# Tuning a minibinder against a RelE/StbE family toxin

The starting design is a helical, 94-residue minibinder that lays its second and third helices against a RelE/StbE family addiction module toxin from Bifidobacteriaceae.

Target: MYEIDSHSREFDKDFKRLARYDRALARELVELIADELMPNGRVPDSYRPHVLDNPGGLYNGCMEFHLADDVLVLYYPPTPRDVIHLRVIRTHEELSTGRYSREWPTSQSE

Starting binder: MSREKVDRFRRRLAEASPEDRSLMAEVAMRYSGNAALFLLANIREAEAMGWEEALESEEMLEKFLRLFEEMLPIEPDEFLREFEKARERLRRRQ

The predicted pose of the binder on its target:
């Protein structure tokens, strides 16, 4: 079993934001971490996991997977030995721009 | 936090079905996602150890104590009552 480090303030804020926006996705994430990441050190291929290759970027070398089309979850290292560090939960735009909003961004101007 | 109340909680978990344990995670999410994560993490660790051994483990007891002391703003007995309410509502709908 892998140890999960979820103490990141960024991850905690991101999770709370996600849970306010879509409780079912937040529950799916918790179950995915407990049932796949913790026992196996990876997520199923259906979540399209891949290692970020963005030299110089804040999240370069992290594993990224798609909880939903525009809900991206990052962890480190991508090939864990014993501990998995949960990093952030962001949209594509948030990762590319570095911007962060208090509420989950929607595709609509609200 | 009462060790006796947490121990009663753990003994109830040992008797719960996998579906009931998933429902417990749903109930925990009413309070926080970290609480739900660490509840399930503790359950999975106990399952891997085997519940007979896990119930005798001081280390496992301490992990469940920390869950209720640090993450769940609800007493173990109250949590079980909320879980049983949720479970009963699901049964009535089936």
């Amino acid at each position: 079993m892998y140890e999960i480090d979820s103490h990141s303030r960024e991850f905690d804020k991101d999770f709370k934001r996600l849970a306010r926006y879509d409780r079912a996705l937040a529950r799916e994430l918790v179950e995915l971490i407990a049932d796949e990441l913790m026992p196996n050190g990876r997520v199923p291929d259906s979540y399209r996991p891949h290692v970020l290759d963005n030299p110089g970027g804040l999240y370069n070398g992290c594993m990224e997977f798609h909880l939903a089309d525009d809900v991206l979850v990052l962890y480190y290292p991508p090939t864990p030995r014993d501990v998995i560090h949960l990093r952030v939960i962001r949209t594509h735009e948030e990762l590319s721009t570095g911007r962060y909003s208090r509420e989950w961004p929607t595709s609509q101007s609200e | 936090m009462s060790r006796e109340k947490v121990d009663r909680f753990r003994r109830r978990l040992a008797e719960a079905s996998p579906e009931d344990r998933s429902l417990m995670a749903e109930v925990a999410m009413r309070y926080s996602g970290n609480a739900a994560l660490f509840l399930l993490a503790n359950i999975r660790e106990a399952e891997a150890m085997g519940w007979e051994e896990a119930l005798e483990s001081e280390e496992m007891l301490e992990k469940f104590l920390r869950l209720f002391e640090e993450m769940l703003p609800i007493e173990p007995d109250e949590f079980l009552r909320e879980f049983e309410k949720a479970r009963e509502r699901l049964r009535r709908r089936q």

Binder helix 3 supplies a mostly hydrophobic face: L37 meets target I33, F38 meets target S6, L40 covers target V30, E31 and A34, and A41 touches target M38. Further along, R44 pairs with target D35. On helix 2, M29 rests on target A26 and E26 forms a salt bridge with target R27.

All structures and binding changes here are computed, not measured. Each step is compared with the incumbent, the best design so far.

## Step 1: N34R and E45W

Together, N34R and E45W are predicted to impair binding, so the starting design stays. On helix 3, N34 only grazes target S6 and D12, while E45 has no regular partner. The mutant cannot be placed reliably on the target, leaving the cause open.

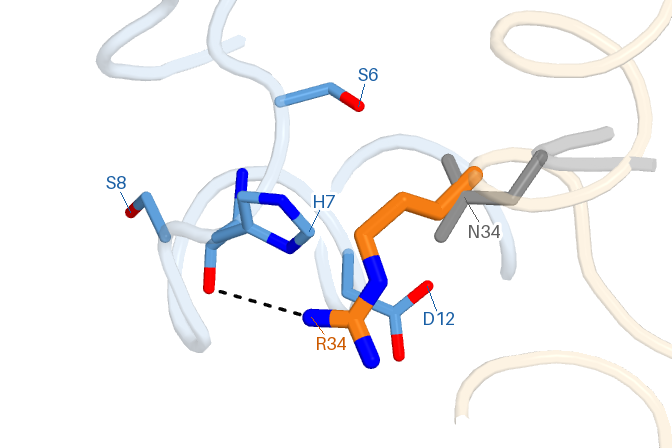
N34R near target S6, H7, S8 and D12, with the old side chain gray, the new one orange and target residues blue. The close-ups each come from a single predicted structure, whose polar contacts are dashed; the text follows the consensus of the predictions, so the two can differ.

## Step 2: F38V and L40Q

The F38V and L40Q variant ranks lower and is dropped. Its binding geometry is uncertain, but valine shortens the side chain facing target S6, and glutamine brings a polar amide where leucine covers target V30 and A34. Either could cost packing.

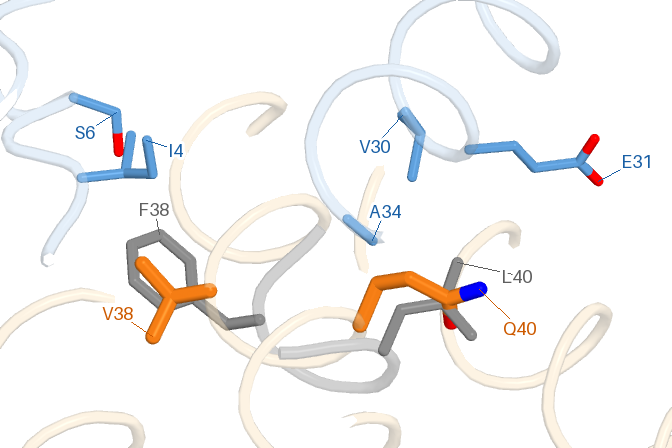
F38V and L40Q with target I4, S6, V30, E31 and A34.

## Step 3: A25V

A25V is predicted to improve binding greatly and becomes the incumbent. Alanine at this helix 2 position makes no consistent contact, whereas valine reaches target R27. Binder S22 also gains hydrogen bonds to that arginine, and L37 picks up target A34. The added methyl groups probably support the arginine's aliphatic stem, positioning it for polar contacts.

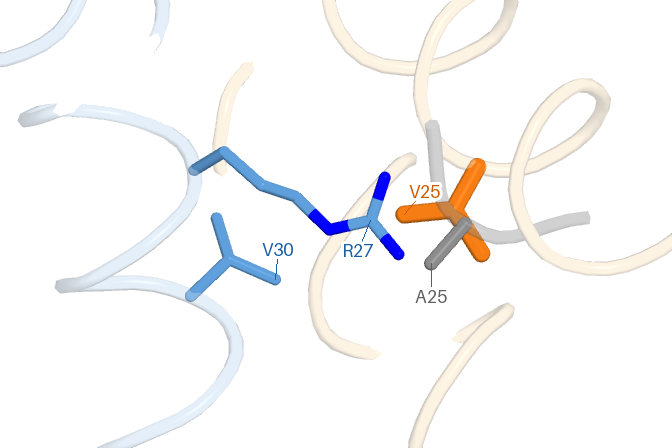
A25V beside target R27 and V30.

## Step 4: V25A and M29A

With V25A and M29A, the design is predicted to bind far worse, and both are discarded. In the incumbent, both side chains lean on target R27, with M29 also covering target A26. No dependable complex emerges for the mutant. Undoing the previous gain plausibly explains much of the drop, so the methionine's share is unclear.

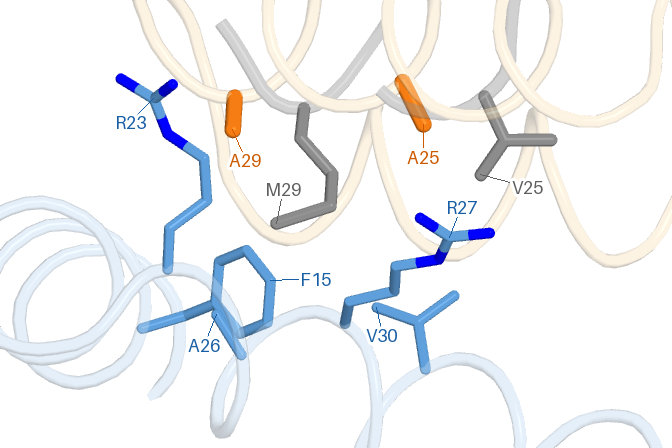
V25A and M29A with target F15, R23, A26, R27 and V30.

## Step 5: L37I

L37I ranks higher and is carried forward. Leucine touches target I4, I33 and A34, while isoleucine sits against target V30 and I33. Binder M29 gains target F15 and V30, and F38 gains target I4, although N34 loses a hydrogen bond to the backbone of target S6. Branching closer to the backbone may help helix 3 and its neighbors settle onto this surface.

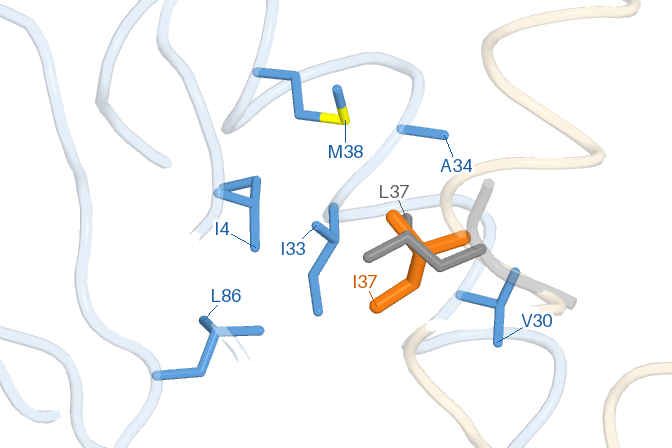
L37I among target I4, V30, I33 and A34.

## Step 6: A16L

A16L leaves predicted binding essentially unchanged and is not kept. Neither side chain engages the target from this binder loop, so the extra hydrophobic surface apparently has nothing to cover.

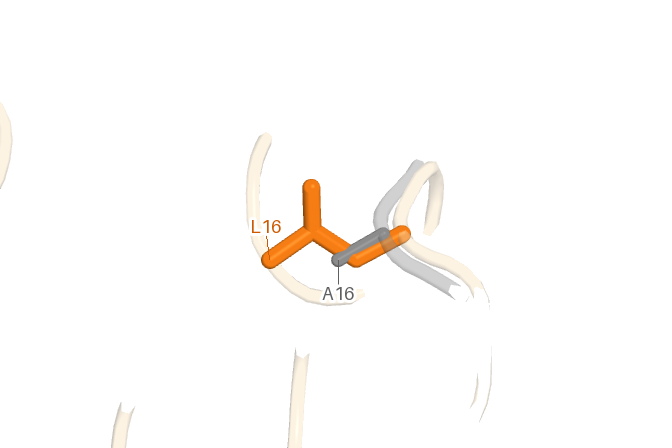
A16L, with no target residue close enough to draw.

## Step 7: I37T

I37T ranks about level with the incumbent, which keeps isoleucine. Threonine holds on to target I33 and trades target V30 for target A34. It is more polar than isoleucine but shares the beta branching that leucine lacks, suggesting that shape matters more here than hydrophobicity alone.

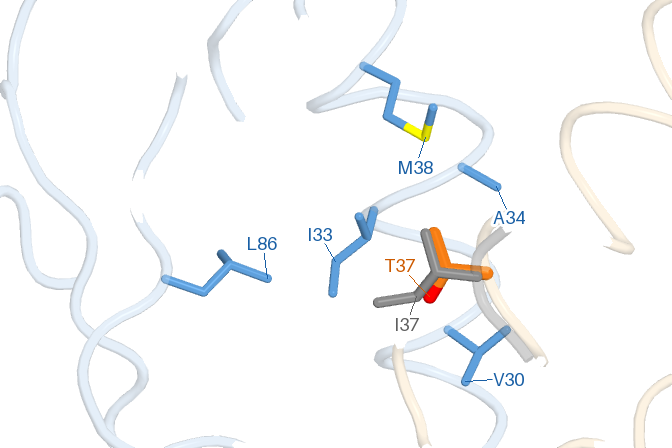
I37T near target V30, I33 and A34.

## Step 8: M29S and Y31V

Combining M29S with Y31V on helix 2 is predicted to impair binding, so neither stays. Methionine spans target F15, A26, R27 and V30, but serine retains only the phenylalanine, and binder S22 and V25 lose their hold on target R27. Position 31 goes from a backbone hydrogen bond with target K16 to a glancing contact. Lost packing is a likely cause, though the mutations are not separated.

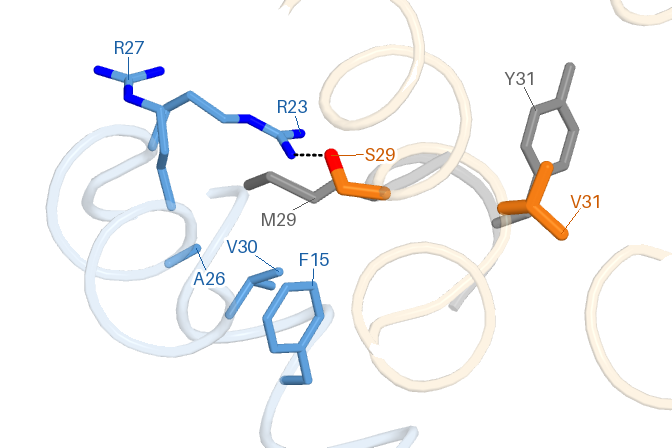
M29S and Y31V with target F15, A26, R27 and V30.

## Step 9: S32E

The S32E mutant is predicted to bind worse and is set aside. Serine, in the loop between binder helices 2 and 3, brushes target D12 and K16. Glutamate puts a negative charge close to that aspartate, and repulsion probably outweighs a new contact between binder F38 and target M38.

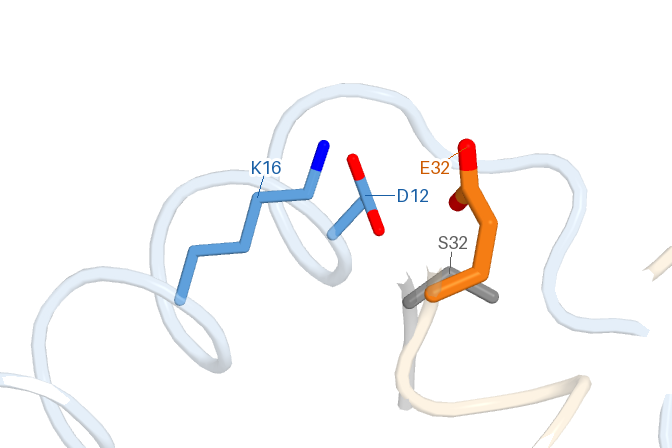
S32E next to target D12 and K16.

## Step 10: V25G and R44K

V25G plus R44K ranks far lower, and the incumbent stands. Glycine gives up valine's contact with target R27, and binder S22 loses its backbone hydrogen bond to the same residue. L40 also slips off target A34. Lysine preserves the salt bridge to target D35, making the missing valine the likelier cause.

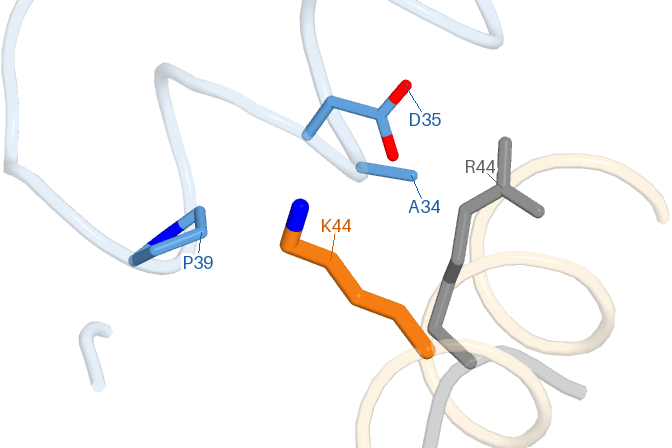
R44K near target A34, D35 and P39.

## Step 11: R66N

R66N makes little difference to predicted binding and is not adopted. The arginine on binder helix 5 pairs with target E3, while asparagine finds no lasting partner. That salt bridge seems dispensable, as often happens where water competes for the charges.

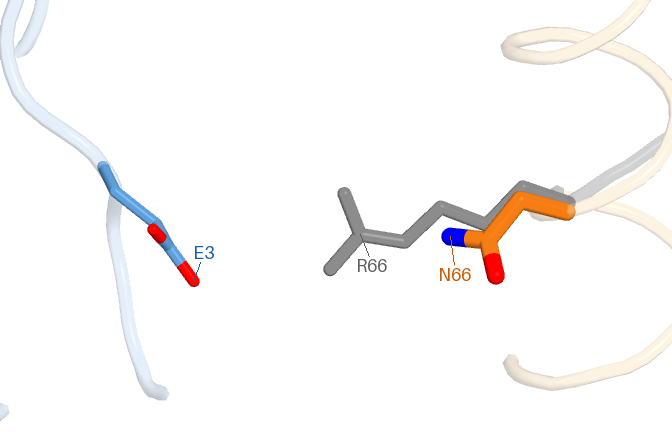
R66N and target E3.

## Step 12: Y31K

With Y31K, the ranking hardly moves, and tyrosine stays. The backbone hydrogen bond to target K16 fades to a marginal contact, while binder M71 gains target S6 and N34 shifts its hydrogen bond to that serine's backbone. This tolerance points toward M29S as the trouble in step 8, although lysine is an imperfect stand-in for valine.

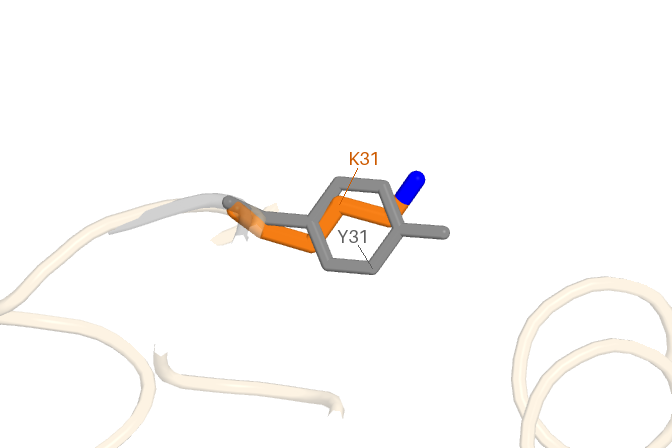
Y31K, with no target residue within drawing range.

## Step 13: S32G and N34L

S32G and N34L are jointly predicted to improve binding, and both enter the incumbent. Leucine gives up asparagine's hydrogen bond to target S6 but lies across target S6, S8 and D12. The backbones of binder G33 and L34 now hydrogen bond to target D12, I37 reaches target F11, and E70 bonds to target S6.

G32 itself only skims the target. Its flexibility may let the start of helix 3, with its free backbone NH groups, approach the aspartate, but the credit belongs to the pair.

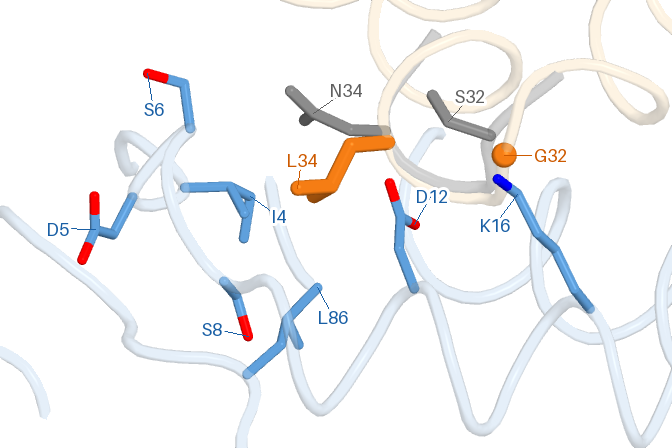
S32G and N34L with target S6, S8, D12 and K16.

## Step 14: R44K

Alone, R44K ranks about the same, so arginine remains. Lysine lies against target D35 and keeps the salt bridge, suggesting that either positive side chain serves. This supports V25G as the main liability in step 10.

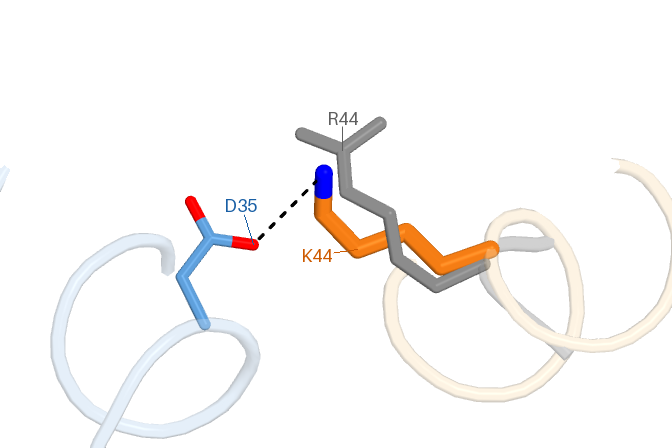
R44K beside target D35.

## Step 15: G33W and R66H

The G33W and R66H variant is predicted to bind far worse and is rejected. Tryptophan reaches target I4, F11, D12, F15 and L86, yet the backbone hydrogen bonds from binder positions 33 and 34 to target D12 disappear, and M29 leaves target F15. Histidine loses only a faint contact with target E3, at a position that tolerates asparagine. The bulky ring probably wedges the helix out of place.

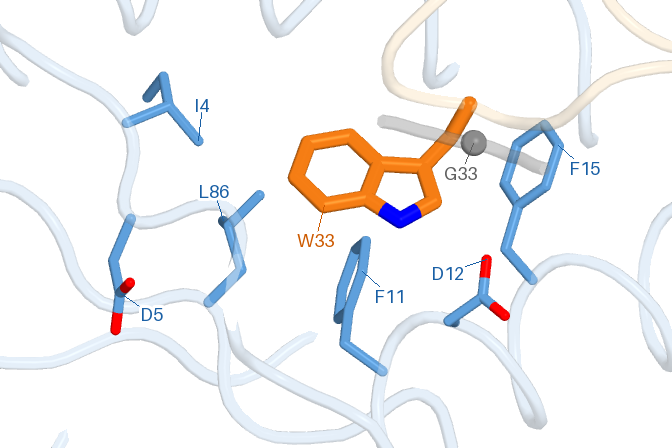
G33W among target I4, F11, D12, F15 and L86.

## Step 16: G33Y and R44I

Pairing G33Y with R44I ranks lower, leaving the incumbent in place. Tyrosine contacts target F11, D12, F15 and L86, and again the backbone hydrogen bonds to target D12 vanish. Isoleucine replaces the salt bridge to target D35 with a nonpolar contact on target A34. Either loss could contribute.

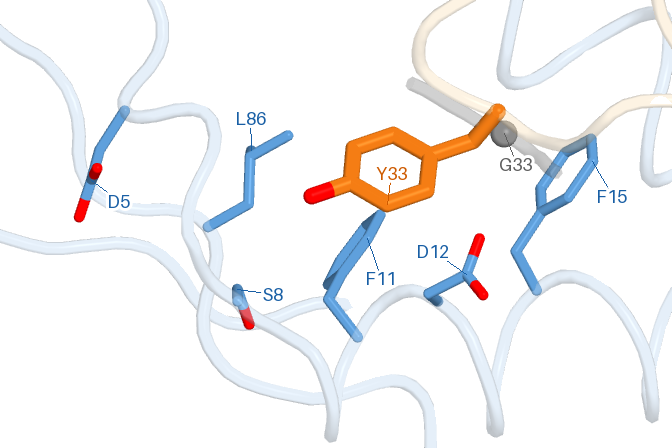
G33Y among target F11, D12, F15 and L86.

## Step 17: L34K and A41I

L34K with A41I is predicted to impair binding, and neither is retained. Lysine keeps the backbone hydrogen bond to target D12 but exchanges target S8 for target I4. Isoleucine extends beyond target M38 to target M1 and A34. Meanwhile, binder I37 loses target F11 and E70 loses target S6, hinting that added charge or bulk shifts the fit.

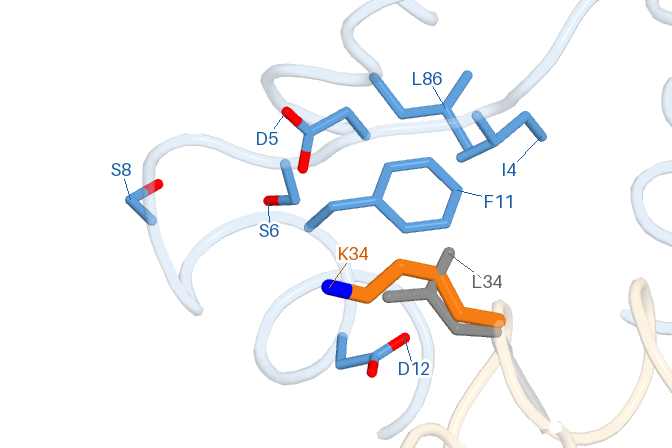
L34K near target I4, S6, S8, F11 and D12.

## What this target wants from a binder

The best design comes from step 13. It carries A25V, S32G, N34L and L37I, has a confidently modelled interface, and is predicted to bind far better than the start.

Final binder: MSREKVDRFRRRLAEASPEDRSLMVEVAMRYGGLAAIFLLANIREAEAMGWEEALESEEMLEKFLRLFEEMLPIEPDEFLREFEKARERLRRRQ

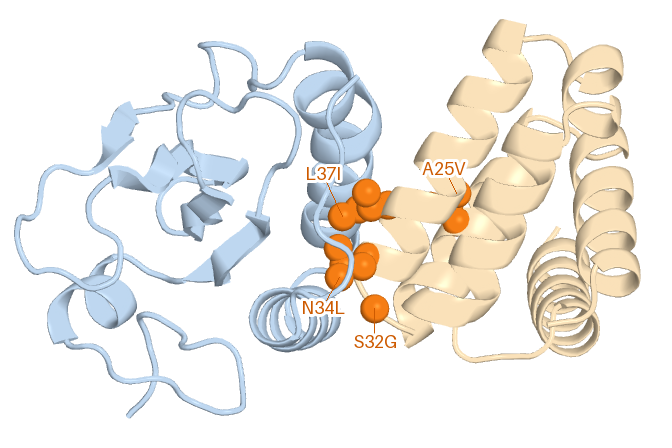
The final complex, with the target pale blue, the binder pale orange and side chains that differ from the start as orange spheres.

On binder helix 2, the predictions favor surrounding target R27 with valine at 25, a long hydrophobic side chain at 29, and polar partners S22 and E26. Valine at 25 has the clearest individual support.

Entering helix 3, they favor G32 and L34 together, with glycine at 33 apparently letting the backbone reach target D12. Further along, they prefer a beta-branched residue at 37 against target I33. The best design also keeps nonpolar F38, L40 and A41, whose separate contributions are untested, and a positive charge at 44 for target D35. Binder positions 16, 31 and 66 look more forgiving.

The predictions argue against trimming helix 2's hydrophobic side chains, placing a negative charge at 32, or putting an aromatic ring at 33, where extra packing appears to cost backbone hydrogen bonds.